The starting design is a 67-residue minibinder that lays two helices against a bacterial protein, the HicB-like antitoxin of toxin-antitoxin system domain-containing protein.

Target, possibly a single domain: MFNDLWNCEMTVRYPALIDGEKGAYGVVFPDMDGVVAMGETIDEAIINAEEALRDYALEMERDNAPLAEPSALEEVSVPGGSMLTSVPLIRLAGKPVRANMMLDADVLDFIDKESTRRKMTRTSYVNWMTRRIAQMGG

Starting binder: MKGELTETEILMIKSFIIQAEREIKKILKDLEEGNYEEAEKKAKELLKLAEEFFNRIEKSQKKRAKQ

The predicted pose of the binder on its target:
């Protein structure tokens, strides 16, 4: 049985270089030209890098363009003053399929109120919140 | 042409320019489709990101120059 959210083969990790100082960190991926993120703290920069990586992968998939394979961490050249980390690509499978569900009434009410507030469809909101939970490991 | 860029900063600049190219293409598509408010919003966001990005690079260069 294949579980896309929990299968390690569906979550690839890329090396990333972090450079900068408190208030202004930048993150770049040696294996990918065109993915960069920034943050005021290291944690914020990494979170933003995870989002940038996911968005890039979705764009490449939409364009039928391949992603580079990740380099091994020990093979990445780390310039002085930079920090090396590993950033997961969390790509929930994005092909829509029809599903029927029975939800508790108050759960559905919350979903509808939140989707309306965010100007999203019910379906989009459910996909979005599920992706956020998956990024939290859980 | 600034001789004080680190290797990582060169990679970041290259990556930022390529990312900006993707965003510019989206802006041009919005303009072709008549989505002028969306195009303007994206263009302003791109300018803000570029300003923040290059302020970070400049700050690092000034700090290295003090050393």
């Amino acid at each position: 049985m294949f579980n896309d959210l929990w299968n390690c083969e569906m979550t690839v990790r890329y090396p990333a270089l972090i450079d900068g100082e408190k208030g202004a960190y930048g993150v770049v991926f040696p294996d990918m030209d065109g993915v960069v993120a920034m943050g005021e703290t290291i944690d914020e920069a990494i979170i933003n890098a995870e989002e940038a990586l996911r968005d890039y992968a979705l764009e490449m998939e939409r364009d039928n363009a391949p992603l580079a394979e990740p380099s091994a961490l020990e093979e990445v050249s780390v310039p002085g003053g930079s920090m090396l980390t590993s950033v997961p690509l969390i790509r929930l499978a994005g092909k829509p399929v029809r599903a029927n569900m029975m939800l508790d009434a108050d759960v559905l009410d919350f979903i509808d109120k939140e989707s309306t507030r965010r100007k999203m469809t019910r379906t989009s909101y459910v996909n979005w919140m599920t992706r956020r939970i998956a990024q939290m490991g859980g | 042409m600034k001789g004080e860029l680190t290797e990582t900063e060169i990679l970041m600049i290259k990556s930022f320019i390529i990312q900006a190219e993707r965003e510019i293409k989206k802006i041009l598509k919005d303009l072709e489709e008549g989505n002028y408010e969306e195009a303007e919003k994206k263009a302003k966001e791109l300018l803000k990101l570029a300003e923040e990005f290059f302020n970070r690079i400049e700050k690092s260069q000034k700090k290295r120059a003090k050393q």

On the binder's first helix, Leu11, Met12 and Phe16 cover target strand residues Val28 and Val36, Ser15 faces a target loop at Gly34, and Arg22 and Lys26 pair with target Glu59. On the second, Phe53 meets target Met38 and Arg56 pairs with target Asp19. All structures and binding effects here are computed, not measured.

Each round alters the working design, the best so far, and its swaps carry forward only if they improve on it. Residues are the binder's unless marked as the target's.

Does binding survive arginine in place of Ser15, tyrosine in place of Gln19 and leucine in place of Gln61?

Result: No, predicted binding weakens sharply, with no reliable placement. Ser15 and Gln19 originally lie against target Gly34, where larger side chains may not fit.

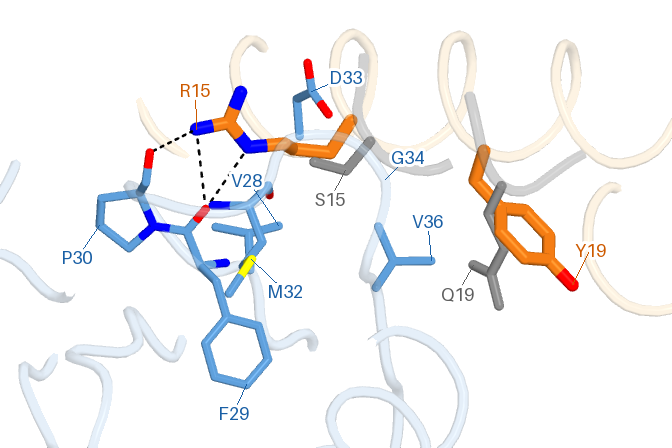
Arg15 and Tyr19 near target Asp33 and Gly34, with old side chains gray, new ones orange and target residues blue. Each close-up shows one of several predicted models, with close polar atoms joined by dashes; the text follows the consensus of the predictions, so the two can differ.

How does the binder fare with glutamine, threonine, histidine and valine in place of Met12, Ile18, Lys26 and Phe53, respectively?

Result: It is predicted to fare worse. Gln12 lacks methionine's contact with target Val36, and His26 trades a salt bridge to target Glu59 for a hydrogen bond. Either loss could matter.

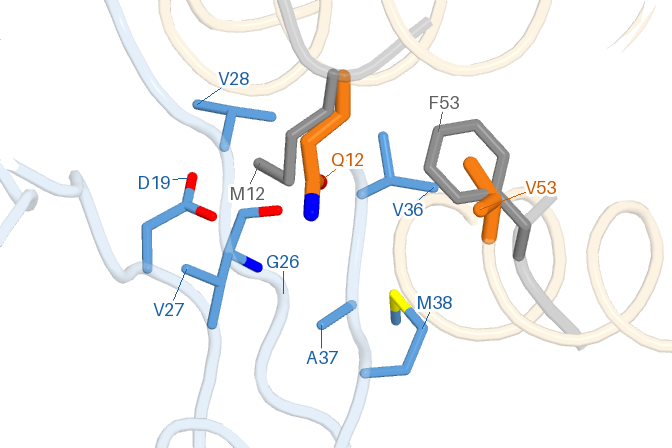
Gln12 and Val53 with target Val28, Val36 and Met38.

Do phenylalanine, lysine, tyrosine and lysine in place of Ser15, Ile18, Gln19 and Arg22 weaken or strengthen the grip?

Result: They greatly weaken the modelled grip, leaving the pose uncertain. All four original residues touch target Gly34, so the fit around that loop probably suffers.

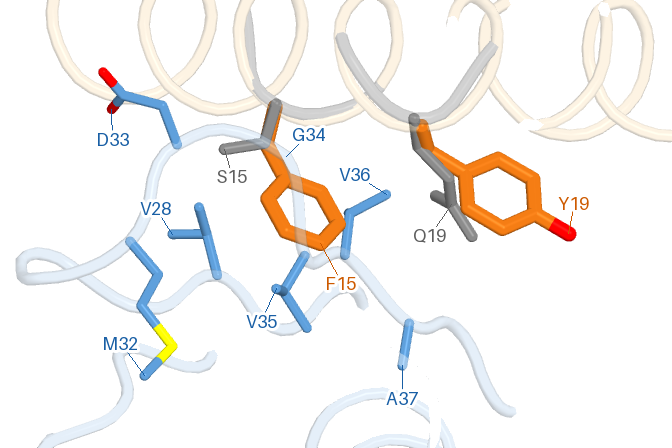
Phe15 and Tyr19, overlaid on the earlier pose, near target Gly34 and Val36.

Does binding stay intact with tyrosine in place of Thr8 and glutamine in place of Lys63?

Result: No, it is predicted to weaken. Tyr8 reaches further along the target's strands but gives up threonine's hydrogen bond to target Ser82, while Gln63 loses the salt bridge to target Glu21. A wider footprint need not help.

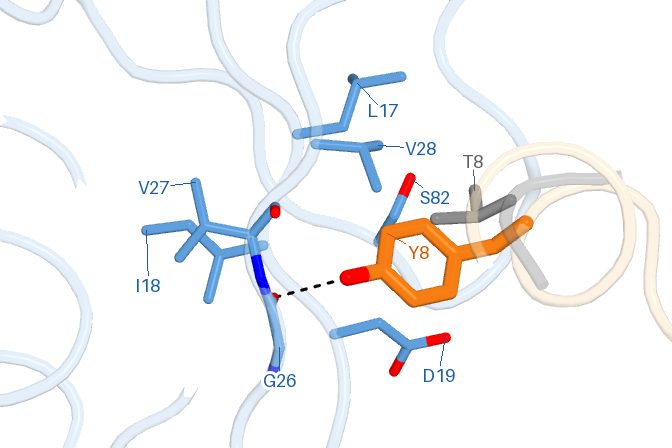
Tyr8 with target Leu17, Asp19, Val28 and Ser82.

What comes of glutamine, arginine, aspartate and serine in place of Arg22, Lys26, Glu52 and Phe53?

Result: A far worse prediction, without a dependable pose. Glutamine lacks the charge that pairs with target Glu59, and serine offers target Met38 little nonpolar surface; both may contribute.

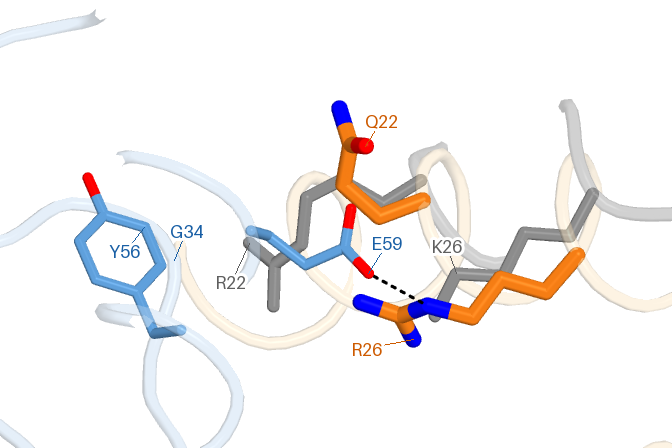
Gln22 and Arg26 with target Gly34, Tyr56 and Glu59.

Is the grip tighter or looser with phenylalanine, histidine, arginine and glutamate in place of Glu7, Lys14, Lys26 and Lys59?

Result: Much looser, as modelled, and no clear pose emerges. Mostly neutral histidine may poorly replace Lys14's salt bridge to target Asp33, though no swap is isolated.

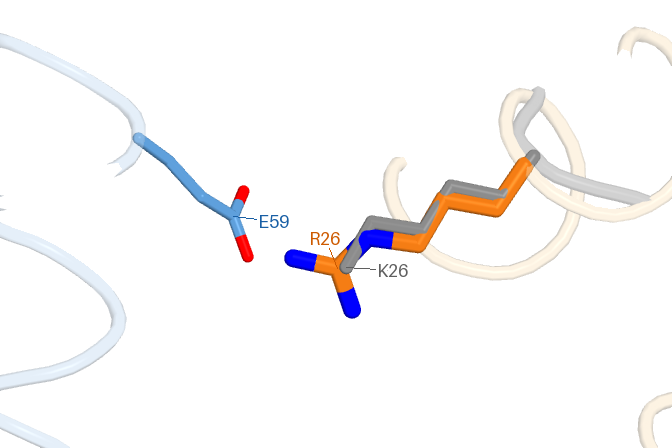
Arg26, overlaid on the earlier pose, beside target Glu59.

Does binding survive serine in place of Glu52 and asparagine in place of Arg56?

Result: Yes, and predicted binding improves, so both swaps stay. Asn56 gives up the salt bridge to target Asp19 but hydrogen-bonds to target Tyr25's backbone and rests against target Ala24 and Met38. Ser52, like the glutamate, only grazes that methionine, while Ser60 gains a bond to target Glu21's backbone. Shorter side chains may let the second helix settle better.

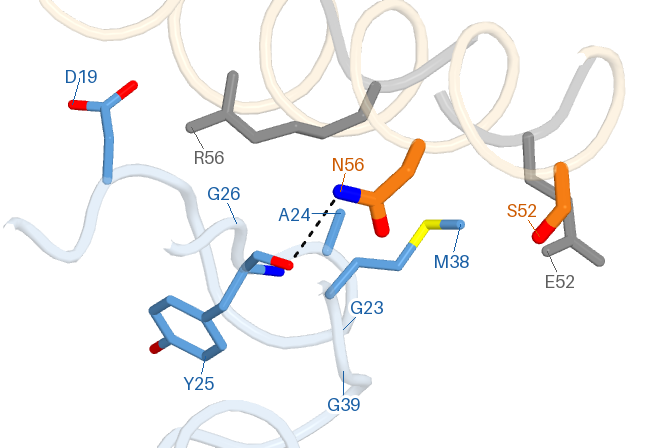
Asn56 and Ser52 with target Ala24, Tyr25 and Met38.

How do glutamine, glutamine, phenylalanine and tyrosine fare in place of Glu7, Arg22, Leu49 and Phe53?

Result: Far worse in the prediction, which finds no convincing placement. Removing Arg22, which links target Gly34, Tyr56 and Glu59, is a plausible cause, as is crowding near target Met38.

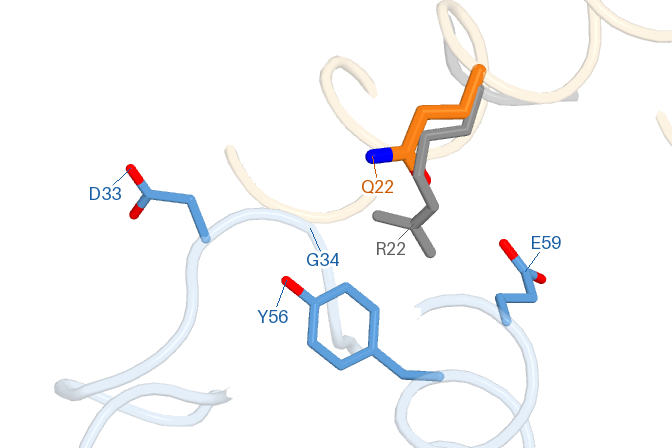
Gln22, overlaid on the earlier pose, with target Gly34, Tyr56 and Glu59.

Do asparagine, alanine, leucine and histidine in place of Thr8, Lys26, Asn56 and Gln67 weaken or strengthen the hold?

Result: They weaken the predicted hold severely. Each removes a polar link, respectively to target Ser82, Glu59, Tyr25 and Glu21. Leu56 still touches the target, but its side chain cannot hydrogen-bond.

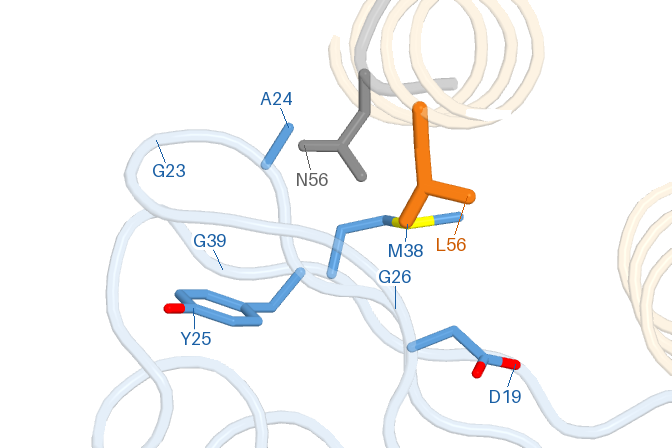
Leu56 with target Ala24, Tyr25 and Met38.

Does binding withstand valine, glutamate, arginine and arginine in place of Phe16, Arg22, Leu49 and Gln67?

Result: No, computed binding falls steeply and the pose is unresolved. Glu22 would bring a negative charge toward target Glu59, probably turning attraction into repulsion.

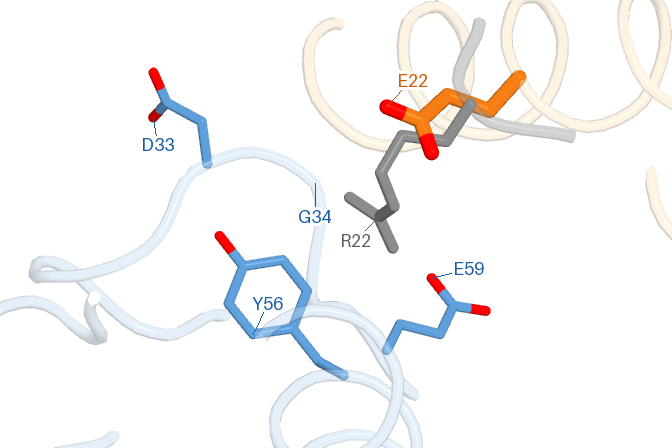
Glu22 with target Gly34, Tyr56 and Glu59.

How does the design compare with threonine, glutamate and leucine in place of Met12, Lys44 and Phe53?

Result: It is predicted to do worse. Thr12 keeps target Val28 but no longer reaches target Gly26 or Val36. Leu53 meets target Met38, and position 44 has no lasting contact. Thinner coverage of the strands may contribute.

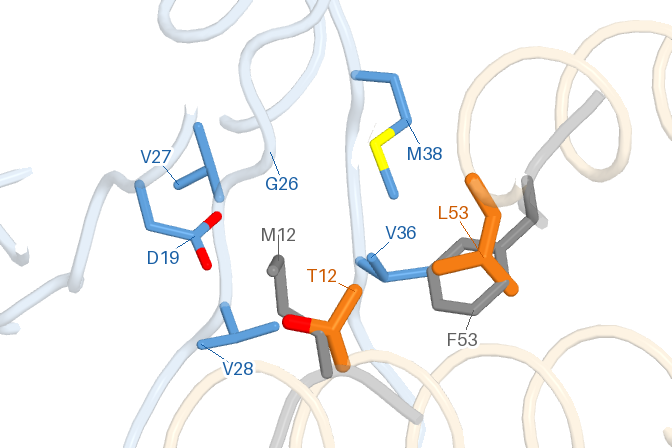
Thr12 and Leu53 with target Val28, Val36 and Met38.

Do alanine in place of Lys26 and tyrosine in place of Leu49 loosen or tighten the grip?

Result: They loosen the modelled grip. Tyr49 bonds to target Val36's backbone and leans on target Met38, apparently too little to offset losing Lys26's salt bridge and the bonds from Asn56, Ser60 and Lys63 to the target backbone.

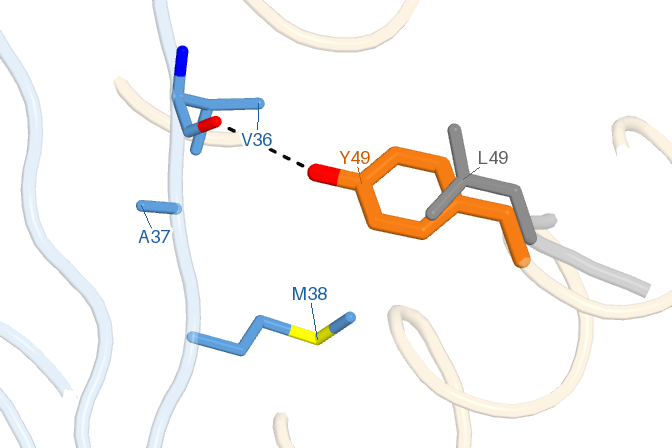
Tyr49 with target Val36, Ala37 and Met38.

Does binding survive valine in place of Ser52 and histidine in place of Ser60?

Result: No, it is predicted to weaken greatly. Val52 sits against target Met38, and His60 bonds to target Asp19 instead of target Glu21's backbone. Thr6 and Glu7 lose their contacts, suggesting that the added bulk shifts the binder.

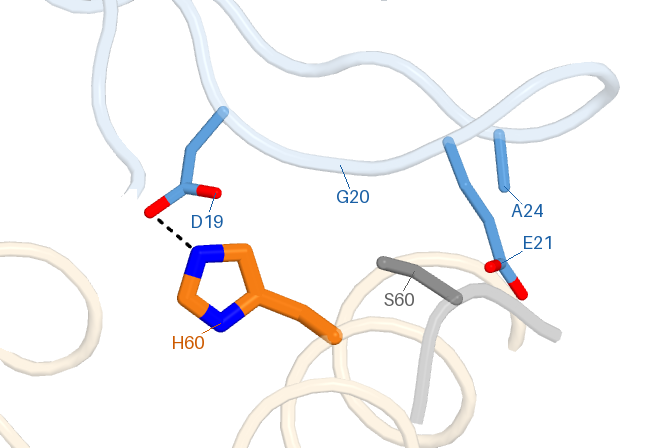
His60 with target Asp19 and Glu21.

How do threonine, leucine, arginine and histidine fare in place of Met12, Ile18, Lys41 and Asn56?

Result: Better, by prediction, and all four join the working design. His56 hydrogen-bonds to target Asp19 and the backbone of target Ala24 and Gly26, while nestling against target Tyr25 and Met38. Leu18 keeps isoleucine's contacts, Arg41 has no steady ones, and Thr12 again touches only target Val28. Histidine's polar ring is the likeliest contributor, but it is not tested alone.

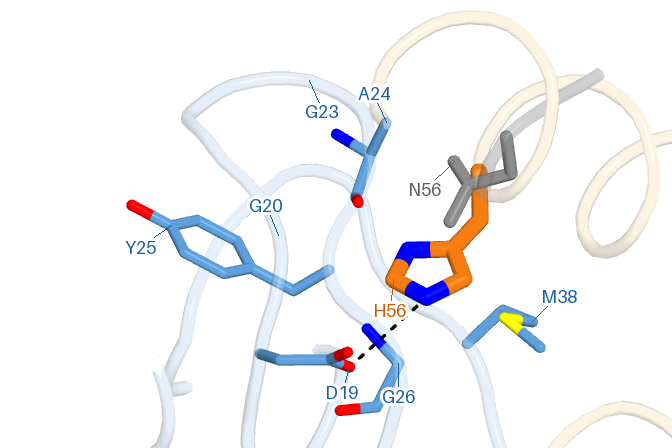
His56 with target Asp19, Ala24, Tyr25, Gly26 and Met38.

Is the hold stronger or weaker with lysine, asparagine, aspartate and methionine in place of Glu7, Ser15, Arg22 and Ile24?

Result: Weaker, as computed. Lys7 and Asn15 keep their predecessors' partners, and Met24 has none. Asp22 loses arginine's contacts and sets a like charge near target Glu59, the probable cost.

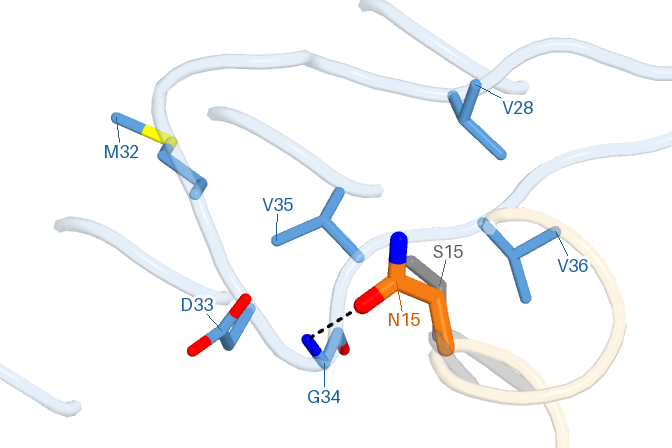
Asn15 with target Asp33 and Gly34.

Does binding stay intact with valine, leucine and lysine in place of Gly3, Ile24 and Glu32?

Result: Yes, it is predicted to improve, and all three are kept. None steadily touches the target before or after. Lys63 gains a salt bridge to target Glu21, while Asn55 and His56 each lose a bond to the target backbone, so the contacts do not clearly explain the gain.

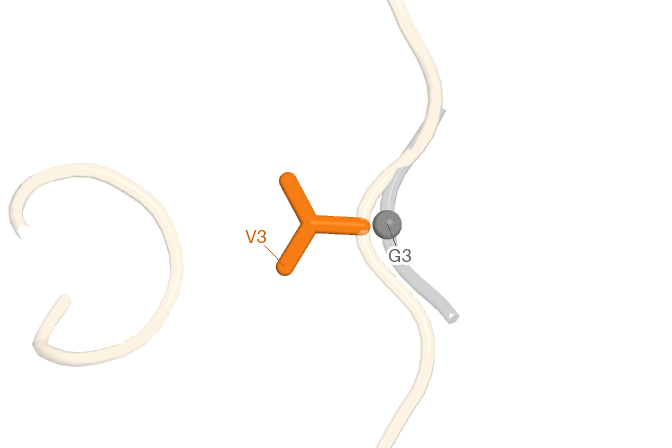
Valine in place of Gly3, with no target residue near enough to draw.

How does the binder fare with valine, glutamate, tyrosine and leucine in place of Leu11, Arg22, Leu49 and Lys59?

Result: Far worse in the prediction, with no trustworthy pose. Charge reversal opposite target Glu59 is again a suspect, alongside disturbed packing of Leu11 on target Val28 and Lys59 on target Ala24.

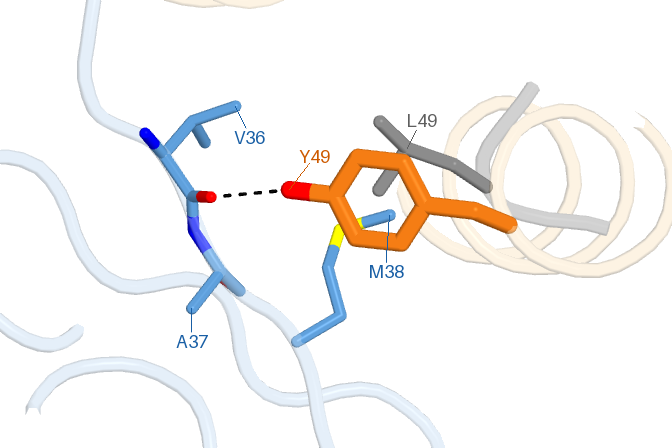
Tyr49 beside target Val36, Ala37 and Met38.

The best design, predicted to bind far better than the start, carries Val3, Thr12, Leu18, Leu24, Lys32, Arg41, Ser52 and His56: MKVELTETEILTIKSFILQAERELKKILKDLKEGNYEEAERKAKELLKLAESFFNHIEKSQKKRAKQ

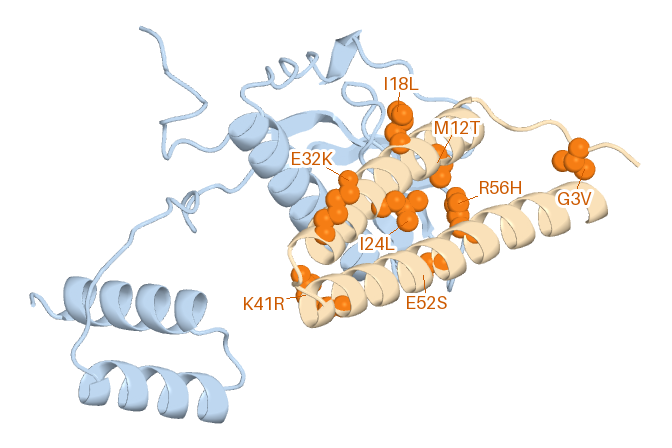
The final complex, with the target pale blue, the binder pale orange and changed side chains as orange spheres.

What, then, does this target want? On the first helix, the predictions favor positive Arg22 and Lys26 opposite target Glu59, and Lys14 opposite target Asp33. They favor small Ser15 against target Gly34, nonpolar Leu11 on target Val28 and the hydroxyl of Thr8 at target Ser82, with threonine tolerable at position 12. On the second helix, they favor a compact hydrogen-bonding residue at 56, histidine in the best design, small serines at 52 and 60, Phe53 on target Met38 and Lys63 beside target Glu21.

They disfavor replacing Arg22 or Lys26, adding bulk at 15, 49 or 60, and making 56 purely hydrophobic. Because every round combines swaps, each of these preferences remains an inference.